The target was arsenate reductase (glutaredoxin).

Target sequence: MSYIYYHNPRCRKSRETLEFLKEKGVEPELFFYLKTPPSFSELKEVIEKLGIKPLELIRKNEKIYKEQFKGKDFTDDQWIEIMVENPKLIERPILITEEKAVIGRPKENVLELI

Starting nanobody, numbered sequentially along the chain: QWQLVESGGGLVQAGGSLRLSCTASGFTISGYRGGWYRQTAGNEREWVAFILRLGVTMYADSVKGRFTISRDNAKNTVYLQMNSLKPEDTAVYYCATGRGGFKMETGDADYWGQGTPVTVSS

Co-folded model of the target and the binder:
Amino acid sequence: MSYIYYHNPRCRKSRETLEFLKEKGVEPELFFYLKTPPSFSELKEVIEKLGIKPLELIRKNEKIYKEQFKGKDFTDDQWIEIMVENPKLIERPILITEEKAVIGRPKENVLELI
Amino acid sequence: QWQLVESGGGLVQAGGSLRLSCTASGFTISGYRGGWYRQTAGNEREWVAFILRLGVTMYADSVKGRFTISRDNAKNTVYLQMNSLKPEDTAVYYCATGRGGFKMETGDADYWGQGTPVTVSS
């Protein structure tokens, strides 16, 4: 089984969920999305696997969301583009398989995929 | 032979307006995000405004409400309408384009124009 993990090493929840996966015998391929943002098509596919609207993946407490985007009526594709351009808006961690994805908050959500 | 050519710079009094144009040749500008940067003497380039491929616009805090970025796909041109100009807006303005992530704010563009000077007198 191939796993990809959207990881922010400065985020406690991202570190804790990764440790939980390792305890369960899962060693995902780490994707450092803040250093190397996903492409538009990659993030769109992840959101489809999550089964959510793109706006639900956005960290709404971020200053740039509140200053530039809050309250505006964008299409789903525009929200995806906003996250690709501003990757700190992407909620993390995310565990991704070939078929499905989950947001690893709380960490037990990853049990759905392992 | 991808090129970006800026125009529309010049001398203008404080409170005035100027429209900068950036015309692309060799590629279709709407396939890429477009943006404007500016550089004052002795400083690094700073971002001013972006228009994303799907039409979302973003502005630096210093220009919000005064500057408007737009794109005319038929003319393969990105515009920067600058209103209520201040002496602090004096800079060389560069058009830039490219693919990539959040580094556009730090000048991570693939292609740059040669720059068009803007001087705002008090």

Every structure described here, and every gain, loss or lack of change, was estimated by computation rather than measured.

## Step 1: R53K

The mutation R53K, in the binder's CDR2, ranked about level with the starting design, which remained the incumbent. Arginine had hydrogen-bonded to target E81 through its own backbone, and lysine did the same, which probably explains why the exchange mattered so little.

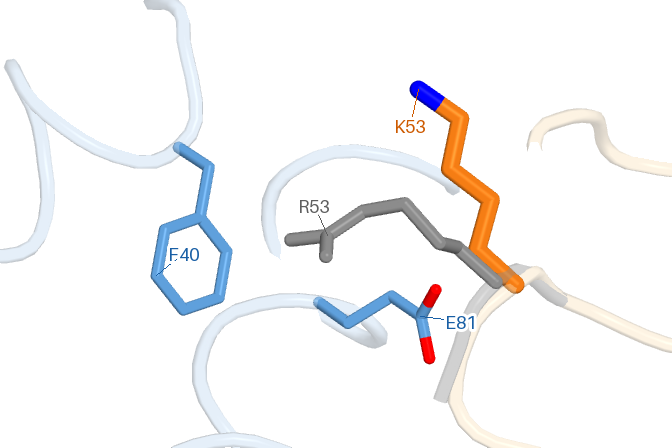
R53K, with the old side chain in gray, the new one in orange, and target residues F40 and E81 in blue. In every panel, a dashed line is a polar contact in that particular model; the text counts only contacts that most of the models share.

## Step 2: G101I

In CDR3, G101I had a neutral predicted effect and was not kept. Glycine had only grazed target P37 and E85, whereas isoleucine rested against P37. The added nonpolar contact brought no evident benefit.

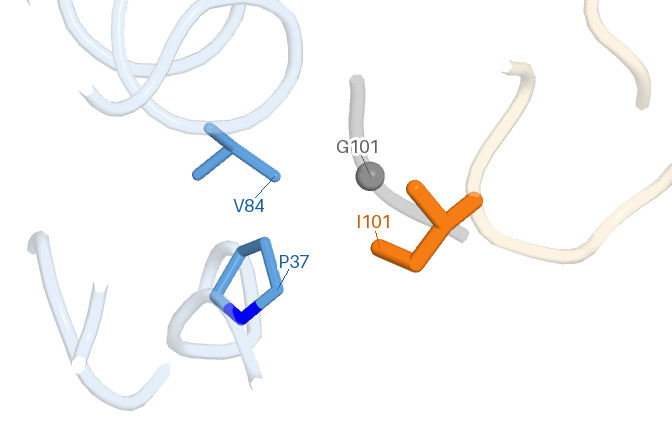
G101I beside target P37 and V84.

## Step 3: L52N

With L52N in CDR2, the binder was far less likely to bind, by the model. Leucine had lain against E81 and E85 on a target helix, and the variant could not be placed with confidence. Glutamate has a hydrocarbon stem beneath its charge, which may suit leucine better than a polar amide.

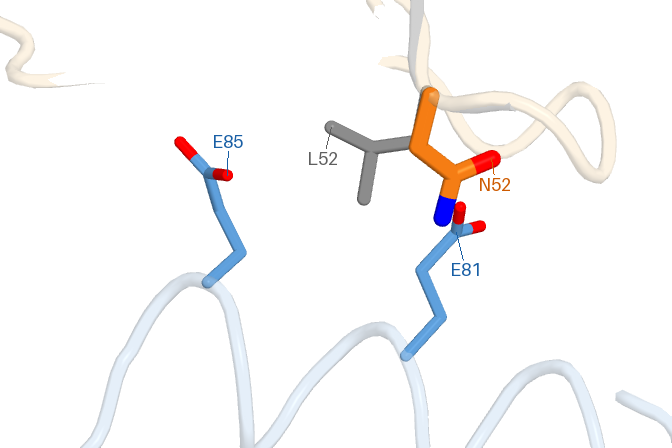
L52N laid onto the earlier design's pose, with target E81 and E85.

## Step 4: L54H

L54H, also in CDR2, ranked far worse than the incumbent. Leucine had packed against target F40, D77, Q78 and E81 while its backbone hydrogen-bonded to Q78 and E81. Histidine gave no reliable binding geometry, perhaps because a flat, polar ring fitted this site poorly.

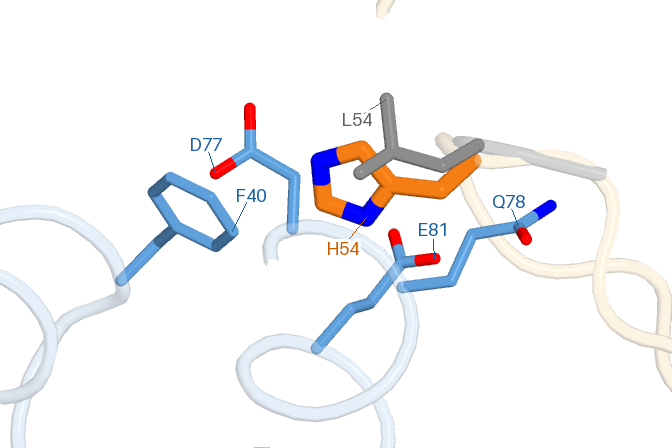
L54H superimposed on the earlier pose, among target F40, D77, Q78 and E81.

## Step 5: G100H

Predicted binding was essentially unchanged by G100H in CDR3, and the incumbent stayed. Glycine had scarcely reached target E85, and histidine found no lasting partner, so little was lost or gained.

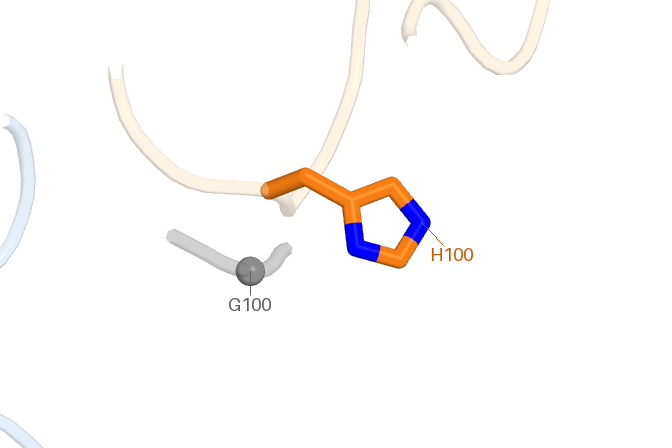
G100H, with no target residue close enough to be drawn.

## Step 6: L54N

The predicted effect of L54N was strongly negative. No trustworthy complex emerged to replace the one in which leucine met target F40, D77, Q78 and E81. Asparagine is close to leucine in size, which suggests that nonpolar character mattered here.

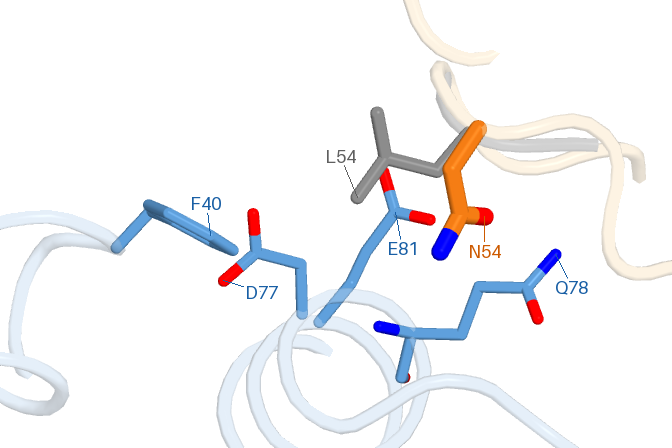
L54N laid onto the earlier pose, near target F40, D77, Q78 and E81.

## Step 7: L54R

L54R was predicted to diminish binding greatly. Although target D77 and E81 offered negative charges near the original leucine, the arginine variant had no dependable placement. Opposite charge apparently could not substitute for compact hydrophobic packing.

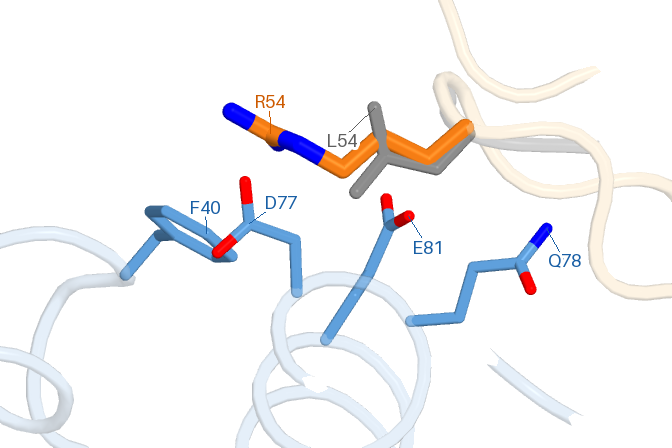
L54R with target F40, D77, Q78 and E81.

## Step 8: V56N

The modelled interface deteriorated sharply with V56N in CDR2. Valine had nestled against target F69, F74, Q78 and I82, while asparagine left the binder's position uncertain. An amide on this largely hydrophobic patch would probably shed water without gaining enough hydrogen bonds in return.

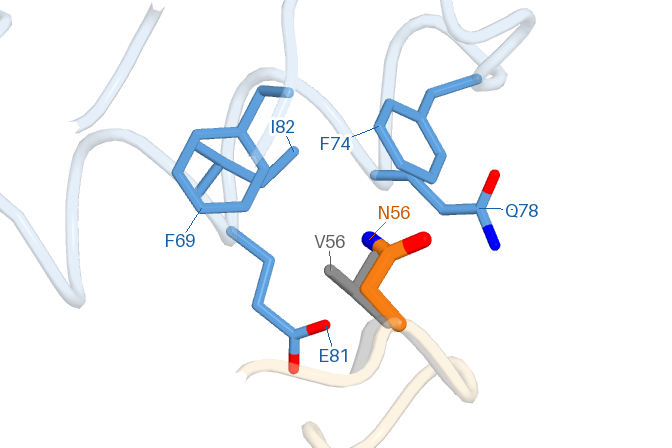
V56N overlaid on the earlier pose, with target F69, F74, Q78, E81 and I82.

## Step 9: Y59Q

Y59Q, in CDR2, left the ranking much as it was and was not adopted. Glutamine preserved the hydrogen bond from the binder's main chain to target Q68, so the tyrosine ring seemed dispensable.

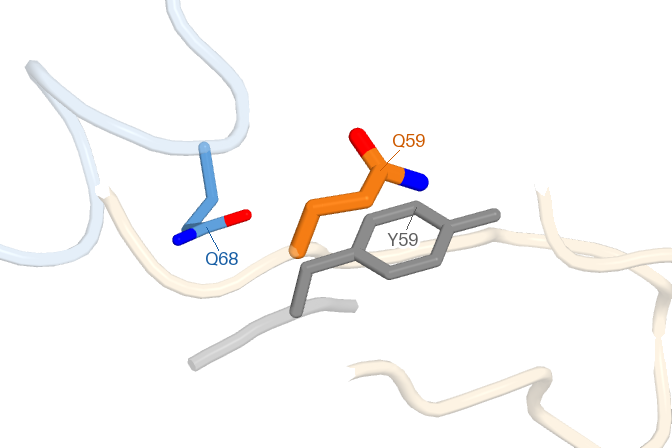
Y59Q next to target Q68.

## Step 10: G100E

G100E was predicted to boost binding greatly, and the variant became the incumbent. Where glycine had merely brushed target E85, glutamate packed against target S39, F40 and V84 and hydrogen-bonded to the backbone of F40.

Target F40 lies at the start of a helix, where exposed backbone NH groups commonly welcome a carboxylate. Such a match may explain why glutamate helped where histidine had not.

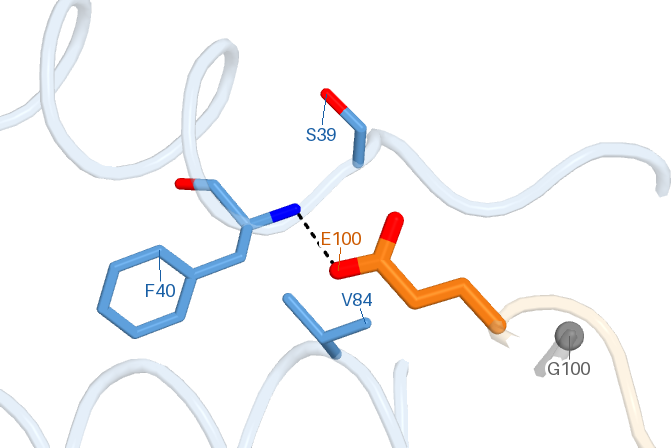
G100E with target S39, F40 and V84.

## Step 11: K103R

Adding K103R in CDR3 gave a design that ranked better, and it was carried forward with G100E. Lysine had made only glancing contact with target L34 and K35. Arginine instead lay along target P37 and E85 and hydrogen-bonded to the backbone of V84 and E85. As the charge was unchanged, the advantage plausibly came from its broad guanidinium group, a good donor to carbonyls.

Elsewhere, binder R53 and D61 gained salt bridges to target E81 and K63, respectively, and binder M58 came to rest on target E85.

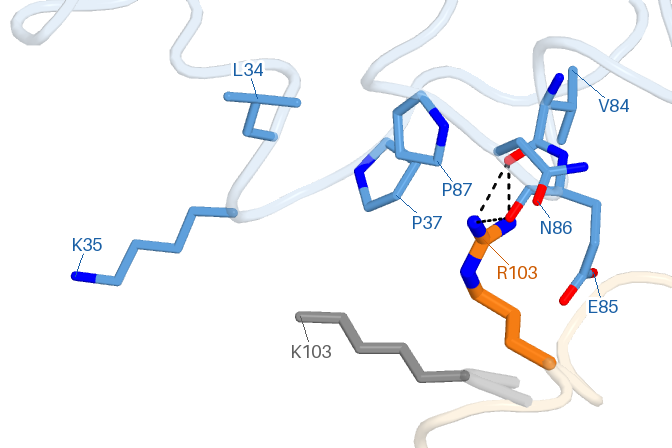
K103R among target L34, K35, P37 and V84 to P87.

## Step 12: R103Y

R103Y had a negative predicted effect, so arginine stayed. Tyrosine packed against target P37, V84 and E85 but lacked arginine's hydrogen bonds to the target backbone, and binder M104 lost its packing on E85. Surface contact appeared to replace only part of what arginine supplied.

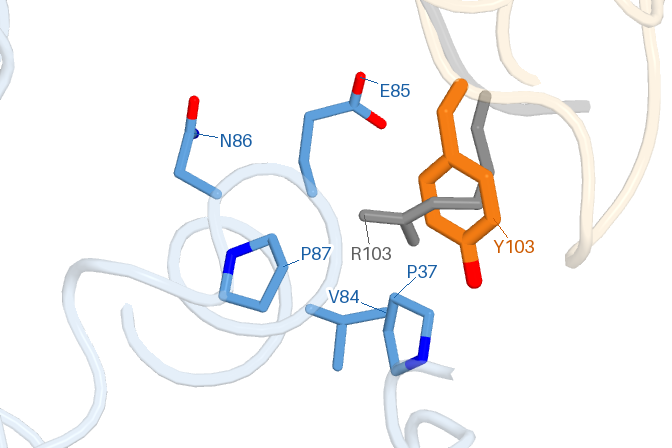
R103Y beside target P37 and V84 to P87.

## Step 13: V56F

By the model, V56F made the nanobody far less likely to bind. Valine's seat on target F69, F74, Q78 and I82 gave way to a complex with no well-defined arrangement. Phenylalanine is nonpolar but larger, so, taken with V56N, the result suggests a site selective for both size and hydrophobicity.

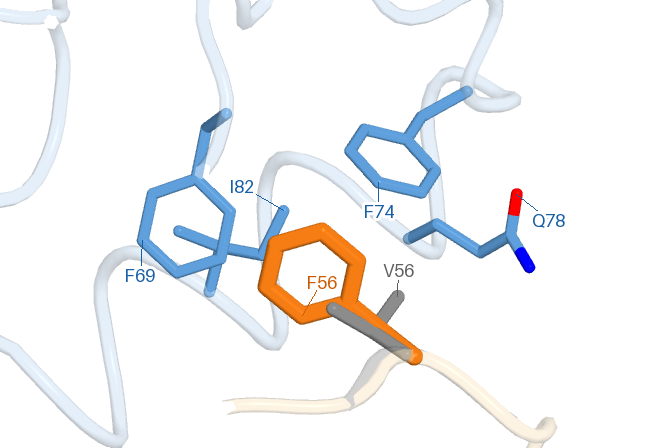
V56F laid onto the earlier pose, with target F69, F74, Q78 and I82.

## Step 14: R103G

The R103G variant ranked far worse than the incumbent. Arginine's packing and its hydrogen bonds to target V84 and E85 disappeared, leaving a faint touch on E85, and binder M104 again stopped packing there. The penalty exceeded that of tyrosine, consistent with packing and hydrogen bonding each contributing.

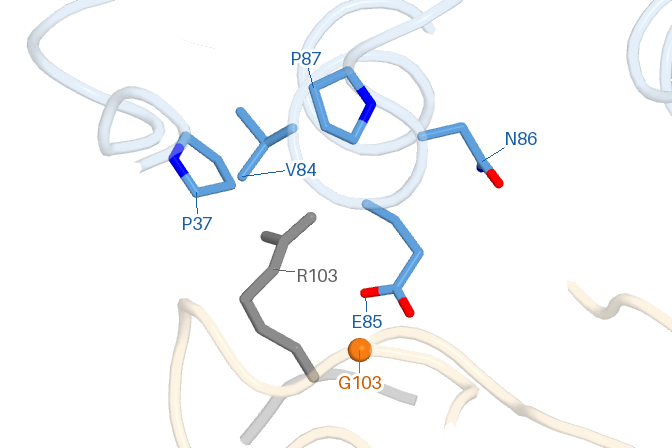
R103G near target P37 and V84 to P87.

## Step 15: F50Y

With F50Y in CDR2, the modelled interface deteriorated severely. Both rings packed against target E85, but binder D61 lost its salt bridge to target K63, and binder M104 its packing on E85. The added hydroxyl may have shifted the fit, though the ring's own contacts did not explain so large a change.

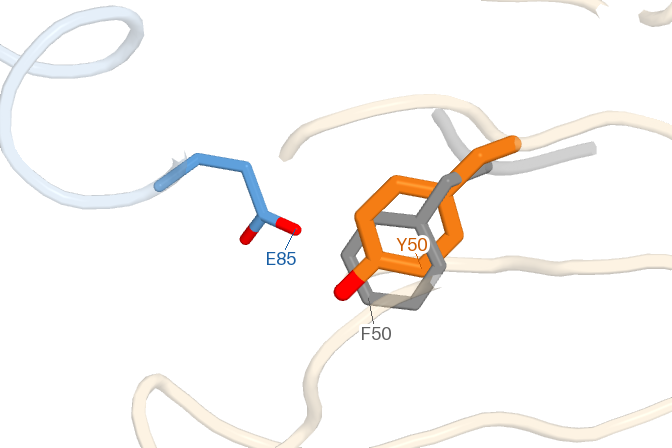
F50Y beside target E85.

## Step 16: E100Y

For E100Y, the predicted effect was large and negative. Tyrosine still touched target F40 but gave up the hydrogen bond to its backbone and the packing on S39. Binder R103 also lost its hydrogen bond to target E85, and neither it nor binder M104 still packed there. Glutamate may thus have helped position the rest of CDR3.

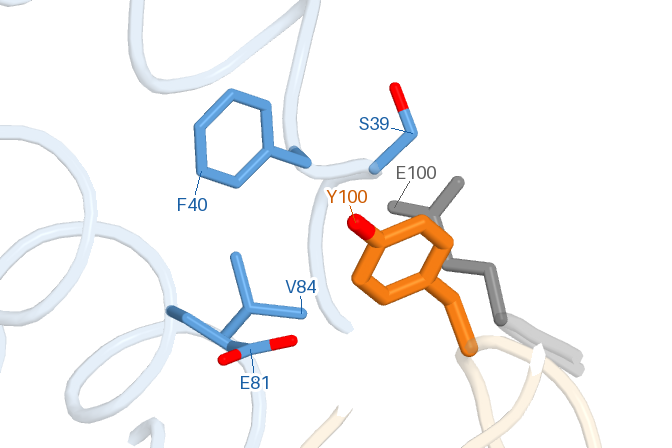
E100Y with target S39, F40, E81 and V84.

## Step 17: L54S

L54S ranked far worse. Serine kept the main-chain hydrogen bond to target E81 and added one from its hydroxyl, but lost the bond to Q78 and leucine's packing on D77, Q78 and E81. The salt bridge from binder R53 to target E81 also went, as did the contact of binder V56 with target F69. A new polar bond seemed poor compensation for the missing bulk.

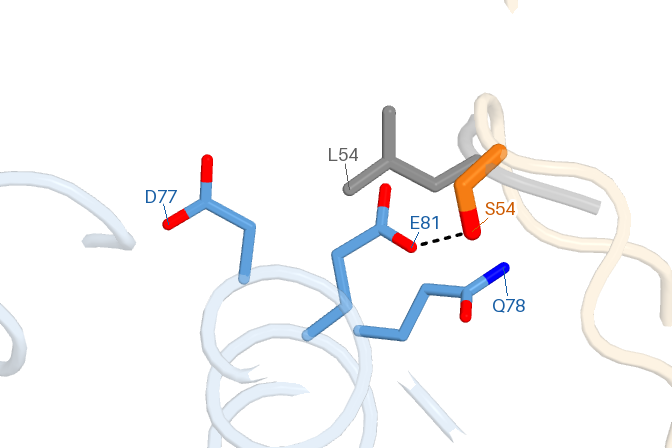
L54S near target D77, Q78 and E81.

## Step 18: L54F

L54F was predicted to diminish binding, and leucine was retained. Phenylalanine kept the main-chain hydrogen bonds and the packing on target D77 and E81, but leaned on F40 in place of Q78, and binder R53 lost its salt bridge. The setback was milder than with the polar replacements, suggesting that hydrophobicity mattered most and leucine's shape refined the fit.

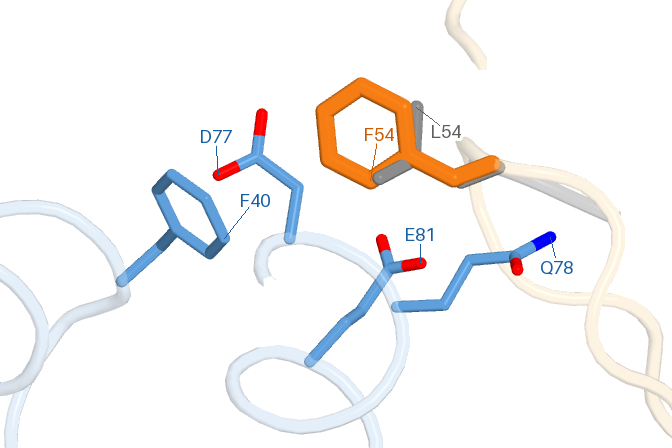
L54F among target F40, D77, Q78 and E81.

## Step 19: M104R

The modelled interface improved with M104R in CDR3, making this variant the incumbent. Like methionine, arginine packed against target E85 and bonded to it through the binder's backbone. It added a salt bridge with E85 and hydrogen bonds to that residue's backbone and to target N86. A long, positively charged donor probably suited this cluster of acceptors.

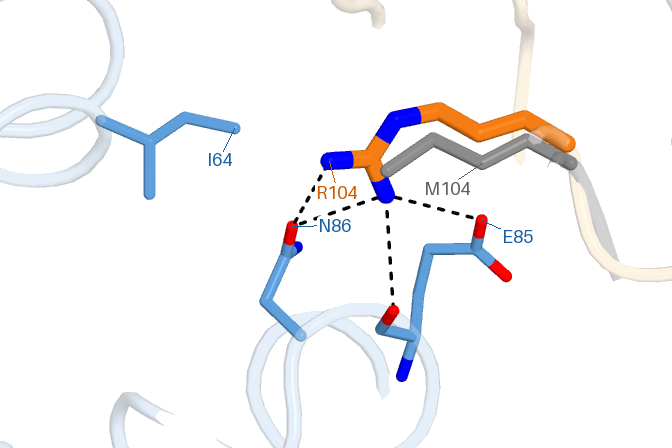
M104R with target I64, E85 and N86.

## The final design

The best design overall carried G100E+K103R+M104R. It ranked far better than the start, and its interface was predicted with confidence.

Final sequence: QWQLVESGGGLVQAGGSLRLSCTASGFTISGYRGGWYRQTAGNEREWVAFILRLGVTMYADSVKGRFTISRDNAKNTVYLQMNSLKPEDTAVYYCATGREGFRRETGDADYWGQGTPVTVSS

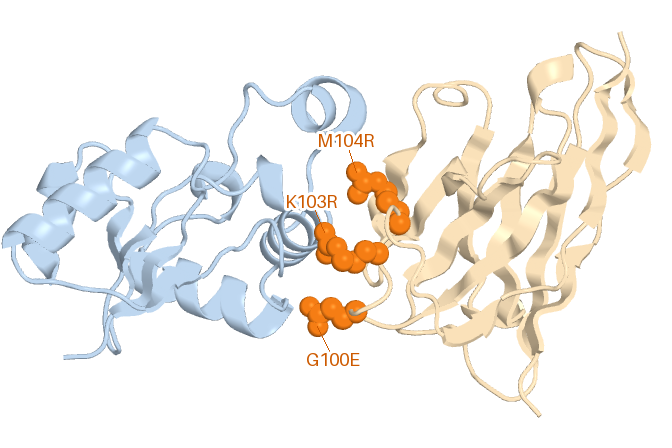
The final complex, with the target in pale blue, the binder in pale orange and the side chains that differ from the start as orange spheres.

## What the target wanted

The predictions favored a binder that met the target helix bearing E81 and E85 with closely fitted nonpolar side chains from CDR2. These were F50 and L52 against target E85, L54 against target D77, Q78 and E81, and a small V56 on the patch formed by target F69, F74 and I82.

In CDR3 they favored specific polar partners: glutamate at 100 for the backbone of target F40, arginine at 103 for the backbone of target V84 and E85, and arginine at 104, which joined binder R33 in pairing with target E85. Binder positions 53, 59 and 101 tolerated the replacement tried at each in the starting design.

The changes to avoid, by the model, were polar side chains at binder positions 52, 54 and 56, larger rings at 54 and 56, a hydroxyl on F50, and replacements at 100 or 103 that gave up hydrogen bonds to the target's backbone.